Researcher: The target is AggB, a protein from Escherichia coli. Its site combines several strands with neighbouring loops, and the binder is an antibody Fv.

Target sequence: AEITLISHKTLGSQLRDGMKLATGRIACREPHDGFHIWINASQNGKVGHYIVQNNRETKHELKVKIGGGGWSSSLIEGQRGVYRQGEEKQAIFDIMSDGNQYSAPGEYIFSVSGECLISRG

Starting design: VH: QVQLVQSGAEVKKPGSSVKVSCKASGYTFTFYNISWVRQAPGQGLEYLGIIDPENGKANYNEKFKGRVTITADKSTSTAYMELSSLRSEDTAVYYCARFVVVFDGDEPFKSVWGQGTMVTVSS VL: DVVMTQSPLSLPVTLGQPASISCRSSQSLLHPFFNNLLFWFQQRPGQSPRRLIYEASNRDSGVPDRFSGSGSGTDFTLKISRVEAEDVGVYYCMQSLDRLRTFGQGTKLEIK

Predicted starting complex, target first:
């Protein structure tokens, strides 16, 4: 899977729940019937919710969630991240503020991983 | 803006063939499948089949086995549906559609349907 | 094939009153990773269909909040809390469990 991310320039201020911080794309060239994505960061309670630290001042944290419309958490306990059905070559996702919060100025790096799902078959 | 624009209406005789075009714009054509759906006058929607435009692989509703061919031309971003051995019951509006992509509220990644192509089969 | 069955097929409604449309599938549409793969479409007279609801209960952008979807597995419902004149048309459920989708028969909503 190939993942690309475009950051939105809204950091360093008061953030509202669900405000888009970045928009991403997962591309799958091989046969697949779904997409699976997650952030490589500490989970913040719920699946798909994370705590991301400021790159230079780790005491500053940002609560985020990944997905958007069409992305779902698994019903299978213990599964990370979020899933989306599709055979198309790419799917779009968002990284959003998880709750109202202040984001300290600086750089937050969202390390996103994903895989192209091949169901039974 | 994502659009699917179809070729114009056709009147055909029984036993002939029709080929309907569907030109896509506003997105990367090869990244998304195109579906074909028809609707006879006063009737419901009937799924014909689907194509992956990148590799040309299509799947068809068994009801139309052997009579429907769905193809795609990457160079013109155009999908085609050809229905052969036409019968009077094939009189319908034929739609192409892209069902995929749900976005969190941005402009607009709704499912996209073409305007429809009326095909009339009469003797 | 997954068979989709709608009821009623004809639904006359008084303006301002609620409407409810049922859709049943021959097999479960609940995917452990992807949620309920059930969609609702509206087709106004003379127009192409448009999607209203994705994954059973999520409204598409621009769809009024008087429309809501519910249900899971094999039984699903589309509700309109207060029918307006522009809601006239035919409503279809559709499954996308695999590449070859199927539609319900349609429910024709009319103002009586």
């Amino acid at each position: 899977a190939e993942i690309t991310l475009i950051s939105h320039k809204t950091l360093g201020s008061q953030l509202r729940d669900g405000m888009k911080l970045a928009t991403g794309r997962i591309a799958c060239r091989e046969p697949h019937d779904g997409f699976h994505i997650w952030i490589n960061a500490s989970q913040n309670g719920k699946v798909g919710h994370y705590i991301v630290q400021n790159n230079r001042e780790t005491k500053h944290e940002l609560k985020v969630k990944i997905g958007g419309g069409g992305w779902s958490s698994s019903l299978i306990e213990g599964q990370r991240g979020v899933y989306r059905q599709g055979e198309e070559k790419q799917a779009i996702f968002d990284i959003m503020s998880d709750g109202n919060q202040y984001s300290a100025p600086g750089e937050y790096i969202f390390s996103v991983s994903g895989e192209c799902l091949i169901s039974r078959g | 803006q994502v659009q699917l624009v179809q070729s114009g209406a056709e009147v055909k005789k029984p036993g002939s063939s029709v080929k309907v075009s569907c030109k896509a714009s506003g997105y990367t054509f090869t990244f998304y499948n195109i579906s074909w759906v028809r609707q006879a006058p006063g009737q419901g929607l009937e799924y014909l089949g689907i194509i992956d435009p990148e590799n040309g692989k299509a799947n068809y509703n068994e009801k139309f086995k052997g009579r429907v061919t769905i193809t795609a031309d990457k160079s013109t971003s155009t999908a085609y549906m050809e229905l052969s051995s036409l019968r009077s019951e094939d009189t319908a509006v034929y739609y192409c559609a892209r069902f995929v992509v749900v976005f969190d509220g941005d402009e607009p990644f709704k499912s996209v349907w073409g305007q429809g192509t009326m095909v009339t089969v009469s003797s | 094939d997954v068979v989709m069955t709608q009821s009623p097929l004809s639904l006359p409604v008084t303006l301002g009153q609620p409407a409810s449309i049922s859709c049943r599938s021959s097999q479960s549409l609940l995917h452990p990773f992807f949620n309920n793969l059930l969609f609702w479409f509206q087709q106004r007279p003379g127009q192409s269909p448009r999607r209203l609801i994705y994954e059973a209960s999520n409204r598409d952008s621009g769809v009024p909040d008087r429309f809501s979807g519910s249900g899971s597995g094999t039984d699903f419902t589309l509700k309109i809390s207060r029918v307006e004149a522009e809601d006239v048309g035919v409503y279809y459920c559709m499954q996308s469990l695999d590449r070859l989708r199927t539609f319900g028969q349609g429910t024709k909503l009319e103002i009586k």

Modeller: All structures and binding outcomes here are computed, not measured. Numbering runs sequentially along each chain. Binder residues carry VH or VL, and unprefixed residues belong to the target. The starting design is the current lead.

Researcher: The first step is VH V100M + VL P32T. The CDR-H3 valine rests against E88, while the CDR-L1 proline touches I76 and hydrogen-bonds through its backbone to S74 and L75. What happens?

Modeller: The pair ranks far lower and is dropped. The binder shifts: methionine meets Q85 and E87, and threonine trades L75 and I76 for Q79. VL F33 also leaves S74 and I76. A disturbed CDR-L1 may be the cost, though either edit could cause it.

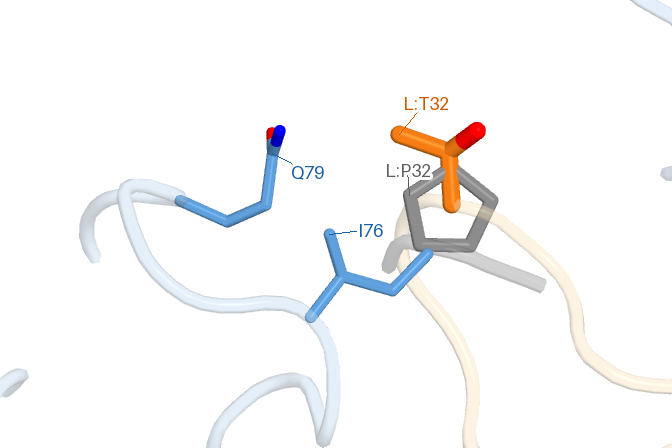
VL P32T near I76 and Q79, with the old binder overlaid on the new pose, the old side chain gray, the new orange and target residues blue. The close-ups each come from a single predicted structure, whose polar contacts are dashed; the description keeps to bonds found in a majority of the models.

Researcher: What about VL P32K alone, replacing that proline beside I76?

Modeller: It ranks lower, so proline stays. Lysine keeps the local contacts, but VL S96 loses its hydrogen bonds to Q85. Proline's ring restricts the backbone and may hold this loop in a useful shape.

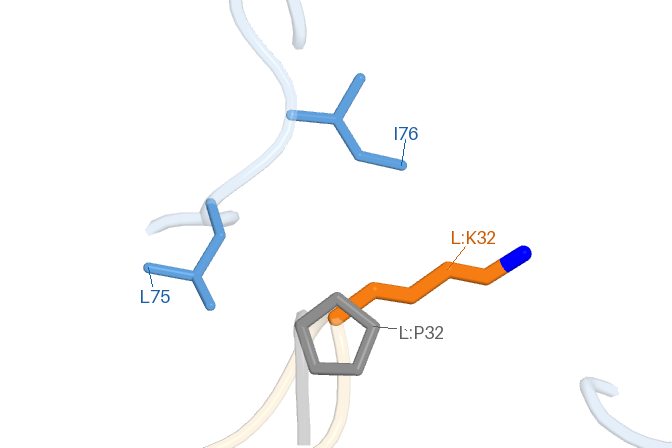
VL P32K with L75 and I76.

Researcher: Take VL F33Y + VL Y54R. The CDR-L1 phenylalanine lies against S74, I76 and Y83, and the framework tyrosine against G69.

Modeller: That is expected to hurt, and neither edit is kept. Those contacts survive, and the new tyrosine adds S119 and a backbone hydrogen bond to S72. However, VL R99 loses its salt bridge to E87, which may outweigh the gains.

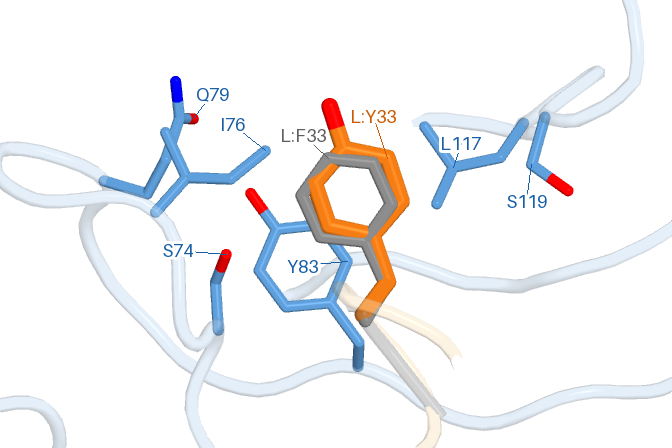
VL F33Y among S74, I76, Y83 and S119.

Researcher: In CDR-H1, VH Y32 touches E88 and hydrogen-bonds to Q90. How does VH Y32Q fare?

Modeller: By the model, it is less likely to bind. Glutamine only grazes E88 and misses Q90, suggesting that tyrosine, which stays, fills this spot better.

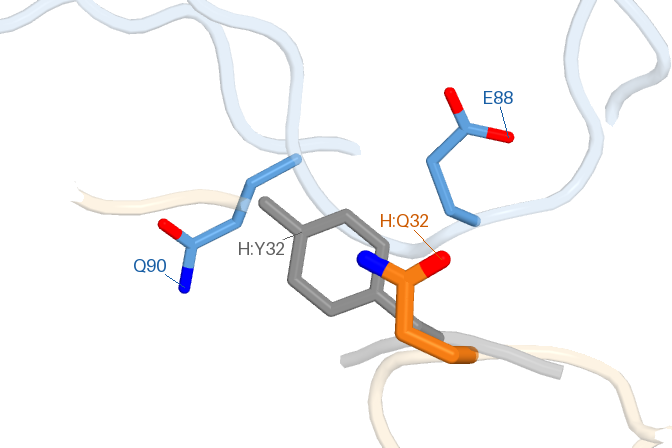
VH Y32Q with E88 and Q90.

Researcher: And VH Y32F + VH V100H, where both old residues contact E88?

Modeller: This ranks lower too and is set aside. Phenylalanine keeps E88 but lacks the hydroxyl for Q90. Histidine touches Q85, G86 and E88 and bonds to the Q85 backbone. The missing hydroxyl or the bulkier replacement for valine could be responsible.

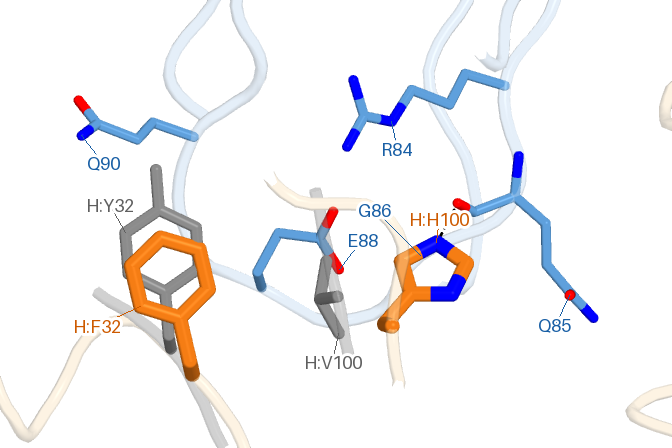
VH Y32F + VH V100H near Q85, G86, E88 and Q90.

Researcher: Next is VH V102A + VH G105Y in CDR-H3. Valine touches G69, and glycine has no stable partner.

Modeller: The pair ranks higher and becomes the current lead. Alanine brushes G69, G70 and R84, while tyrosine lies against K20. The smaller residue may ease the fit, or the ring may add useful surface; their effects are not separated.

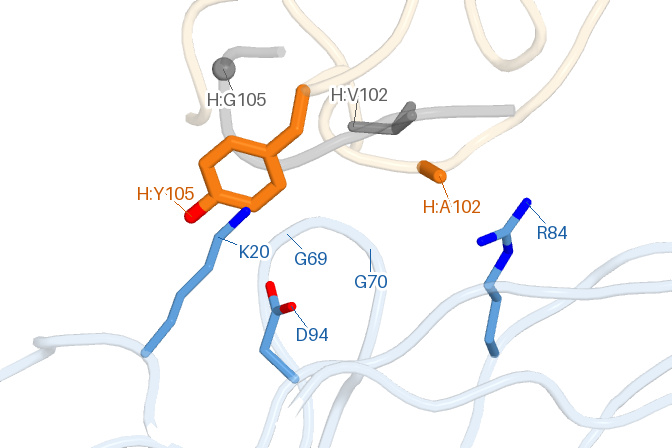
VH V102A + VH G105Y near K20, G69, G70 and R84, with the old binder overlaid on the new pose.

Researcher: What does VL F33H do to the ring facing S74, I76 and Y83?

Modeller: It is expected to help and joins the current lead. Histidine still sits against I76 and Y83 and now hydrogen-bonds to S74. A compact polar ring probably suits this partly polar, partly hydrophobic patch.

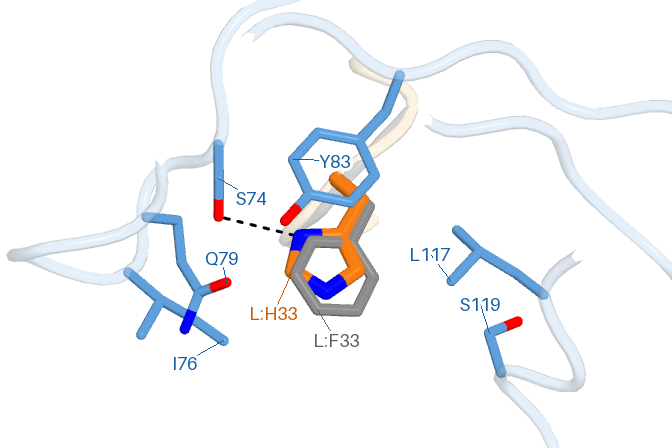
VL F33H among S74, I76 and Y83.

Researcher: Consider VL H33F + VL N35G, replacing that S74 partner and a CDR-L1 asparagine that skims S72.

Modeller: The combination ranks lower, so the current lead stands. Phenylalanine loses the S74 hydrogen bond, though its backbone bonds to S72, and glycine remains marginal. That fits a preference for histidine, although glycine may contribute.

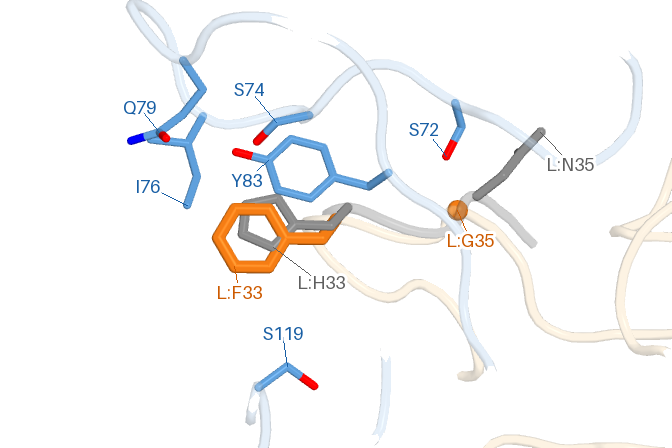
VL H33F + VL N35G near S72, S74, I76 and Y83.

Researcher: VH T30D changes a CDR-H1 threonine that hardly reaches K89. Does the charge matter?

Modeller: The ranking is about the same, and the edit is not kept. Aspartate stays peripheral. Salt bridges form from VH E54 to K89 and VL D98 to R120, while VL S96 loses one bond to Q85, with no apparent net benefit.

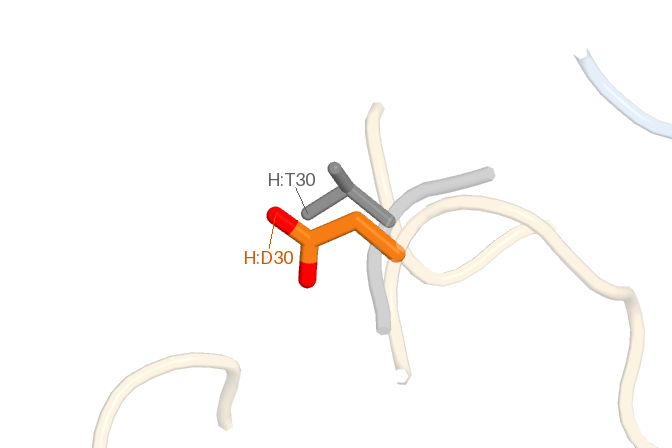
VH T30D, with no target residue near enough to draw.

Researcher: And VH P108Q, at a CDR-H3 proline without a lasting target contact?

Modeller: It ranks about level, so proline remains. Glutamine finds no partner either. VH V101 gains contacts with G70 and R84, perhaps offset by a lost bond from VL S96 to Q85.

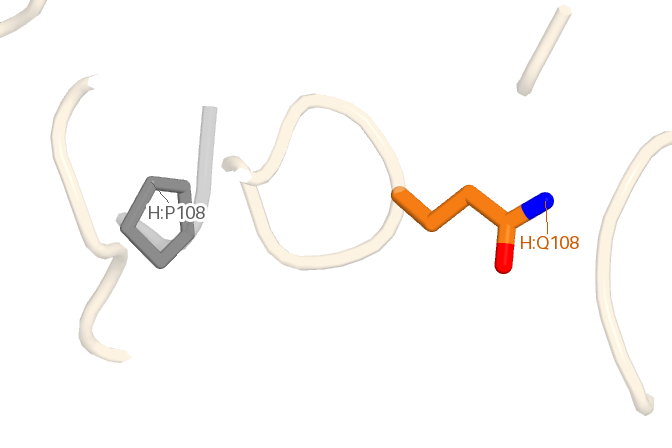
VH P108Q, with the old binder overlaid on the new pose and no target residue within drawing range.

Researcher: How about VH F103D + VL N35G? In the current lead, this CDR-H3 phenylalanine has no consistent contact, and the asparagine grazes S72.

Modeller: The model makes this more likely to bind, and both edits enter the current lead. Neither new residue gains a contact, but CDR-H3 engages R84: VH V101 leans on it, the VH A102 backbone hydrogen-bonds to it, and VH D104 forms a salt bridge. The benefit looks indirect and cannot be assigned to either edit.

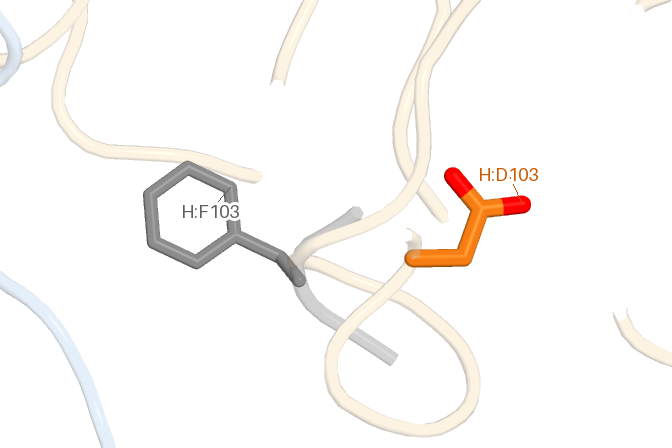
VH F103D, with the old binder overlaid on the new pose and no target residue close enough to show.

Researcher: VL L37 in CDR-L1 rests on Q85. What follows from VL L37Y?

Modeller: It ranks far lower, and leucine stays. Tyrosine keeps Q85 and adds a hydrogen bond to S119, but those three R84 interactions give way to other CDR-H3 contacts. The larger ring may alter how the neighbouring loops sit.

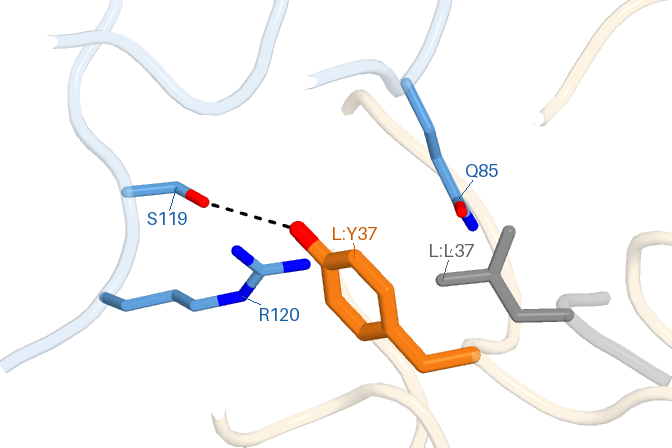
VL L37Y with Q85, S119 and R120.

Researcher: Now VH F31D + VH Y105D. The CDR-H1 phenylalanine covers K89 and Q90, with a backbone bond to K89. The tyrosine now only brushes K20.

Modeller: This is expected to hurt greatly and is dropped. VH D31 retains K89 and forms a salt bridge with R29, but loses Q90. VH D105 has no stable partner, and the three R84 interactions disappear. New charge pairs apparently fail to replace what is lost.

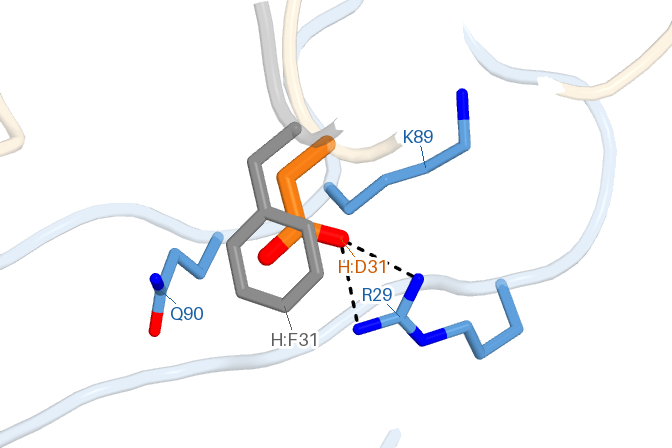
VH F31D with R29, K89 and Q90.

Researcher: What of VH F31D + VL H31N, replacing the same phenylalanine and a CDR-L1 histidine that hydrogen-bonds to S119?

Modeller: It also ranks far lower, leaving the current lead unchanged. Aspartate again swaps Q90 for R29, asparagine scarcely reaches S119, and the same R84 interactions vanish. The shared VH F31D is the natural suspect, though it never appears alone.

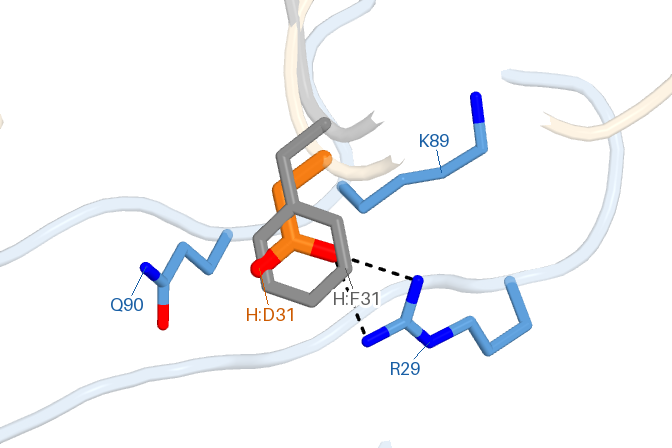
VH F31D in this pairing, beside R29, K89 and Q90.

Researcher: Take VH A102S + VL H33F. Alanine touches G69 and bonds through its backbone to R84. Histidine bonds to S72 and S74 and lies against I76 and Y83.

Modeller: Little change is expected, and neither edit is kept. Serine bonds to the G69 backbone, as does VH D104, and both positions let go of R84. Phenylalanine loses the hydrogen bonds but adds L117. The new contacts may compensate, so those R84 bonds do not look indispensable.

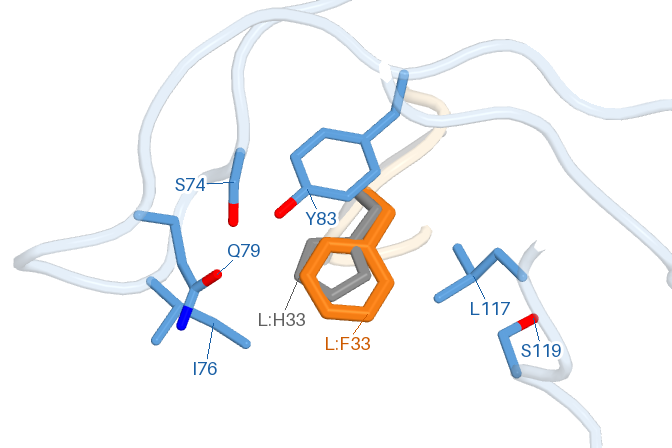
VL H33F among S74, I76, Y83 and L117.

Researcher: Which design ranks highest overall?

Modeller: The one carrying VH V102A + VH F103D + VH G105Y + VL F33H + VL N35G. It ranks far higher than the start, and its interface is predicted with confidence.

Final design: VH: QVQLVQSGAEVKKPGSSVKVSCKASGYTFTFYNISWVRQAPGQGLEYLGIIDPENGKANYNEKFKGRVTITADKSTSTAYMELSSLRSEDTAVYYCARFVVADDYDEPFKSVWGQGTMVTVSS VL: DVVMTQSPLSLPVTLGQPASISCRSSQSLLHPHFGNLLFWFQQRPGQSPRRLIYEASNRDSGVPDRFSGSGSGTDFTLKISRVEAEDVGVYYCMQSLDRLRTFGQGTKLEIK

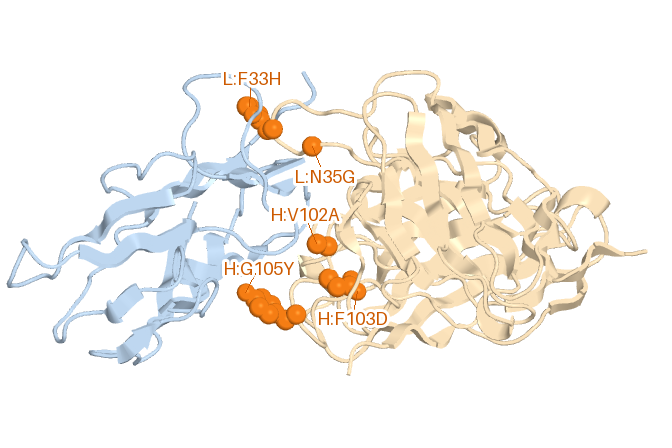
The final complex, with the target pale blue, the binder pale orange and side chains that differ from the start as orange spheres.

Researcher: What does this target want from a binder?

Modeller: The predictions favor a CDR-L1 fitted against S74 to I76 and Y83 to Q85, with rigid VL P32, a small polar ring at VL H33 and moderately sized VL L37. Aromatic VL F34 contacts the target broadly, though no step varies it.

Along E87 to Q90, they favor aromatic VH F31 and VH Y32, flanked by salt bridges from VH D52 to K89 and VL R99 to E87. In CDR-H3, they favor a small residue at VH position 102 and a loop that meets R84 or G69, with acidic VH D104 able to reach either, although that evidence comes from paired edits.

They argue against replacing VL P32, putting tyrosine at VL L37, or removing the CDR-H1 rings, and more tentatively against enlarging VH V100. An added hydrogen bond or salt bridge is not enough by itself, since several designs gain one, lose contacts elsewhere and rank far lower.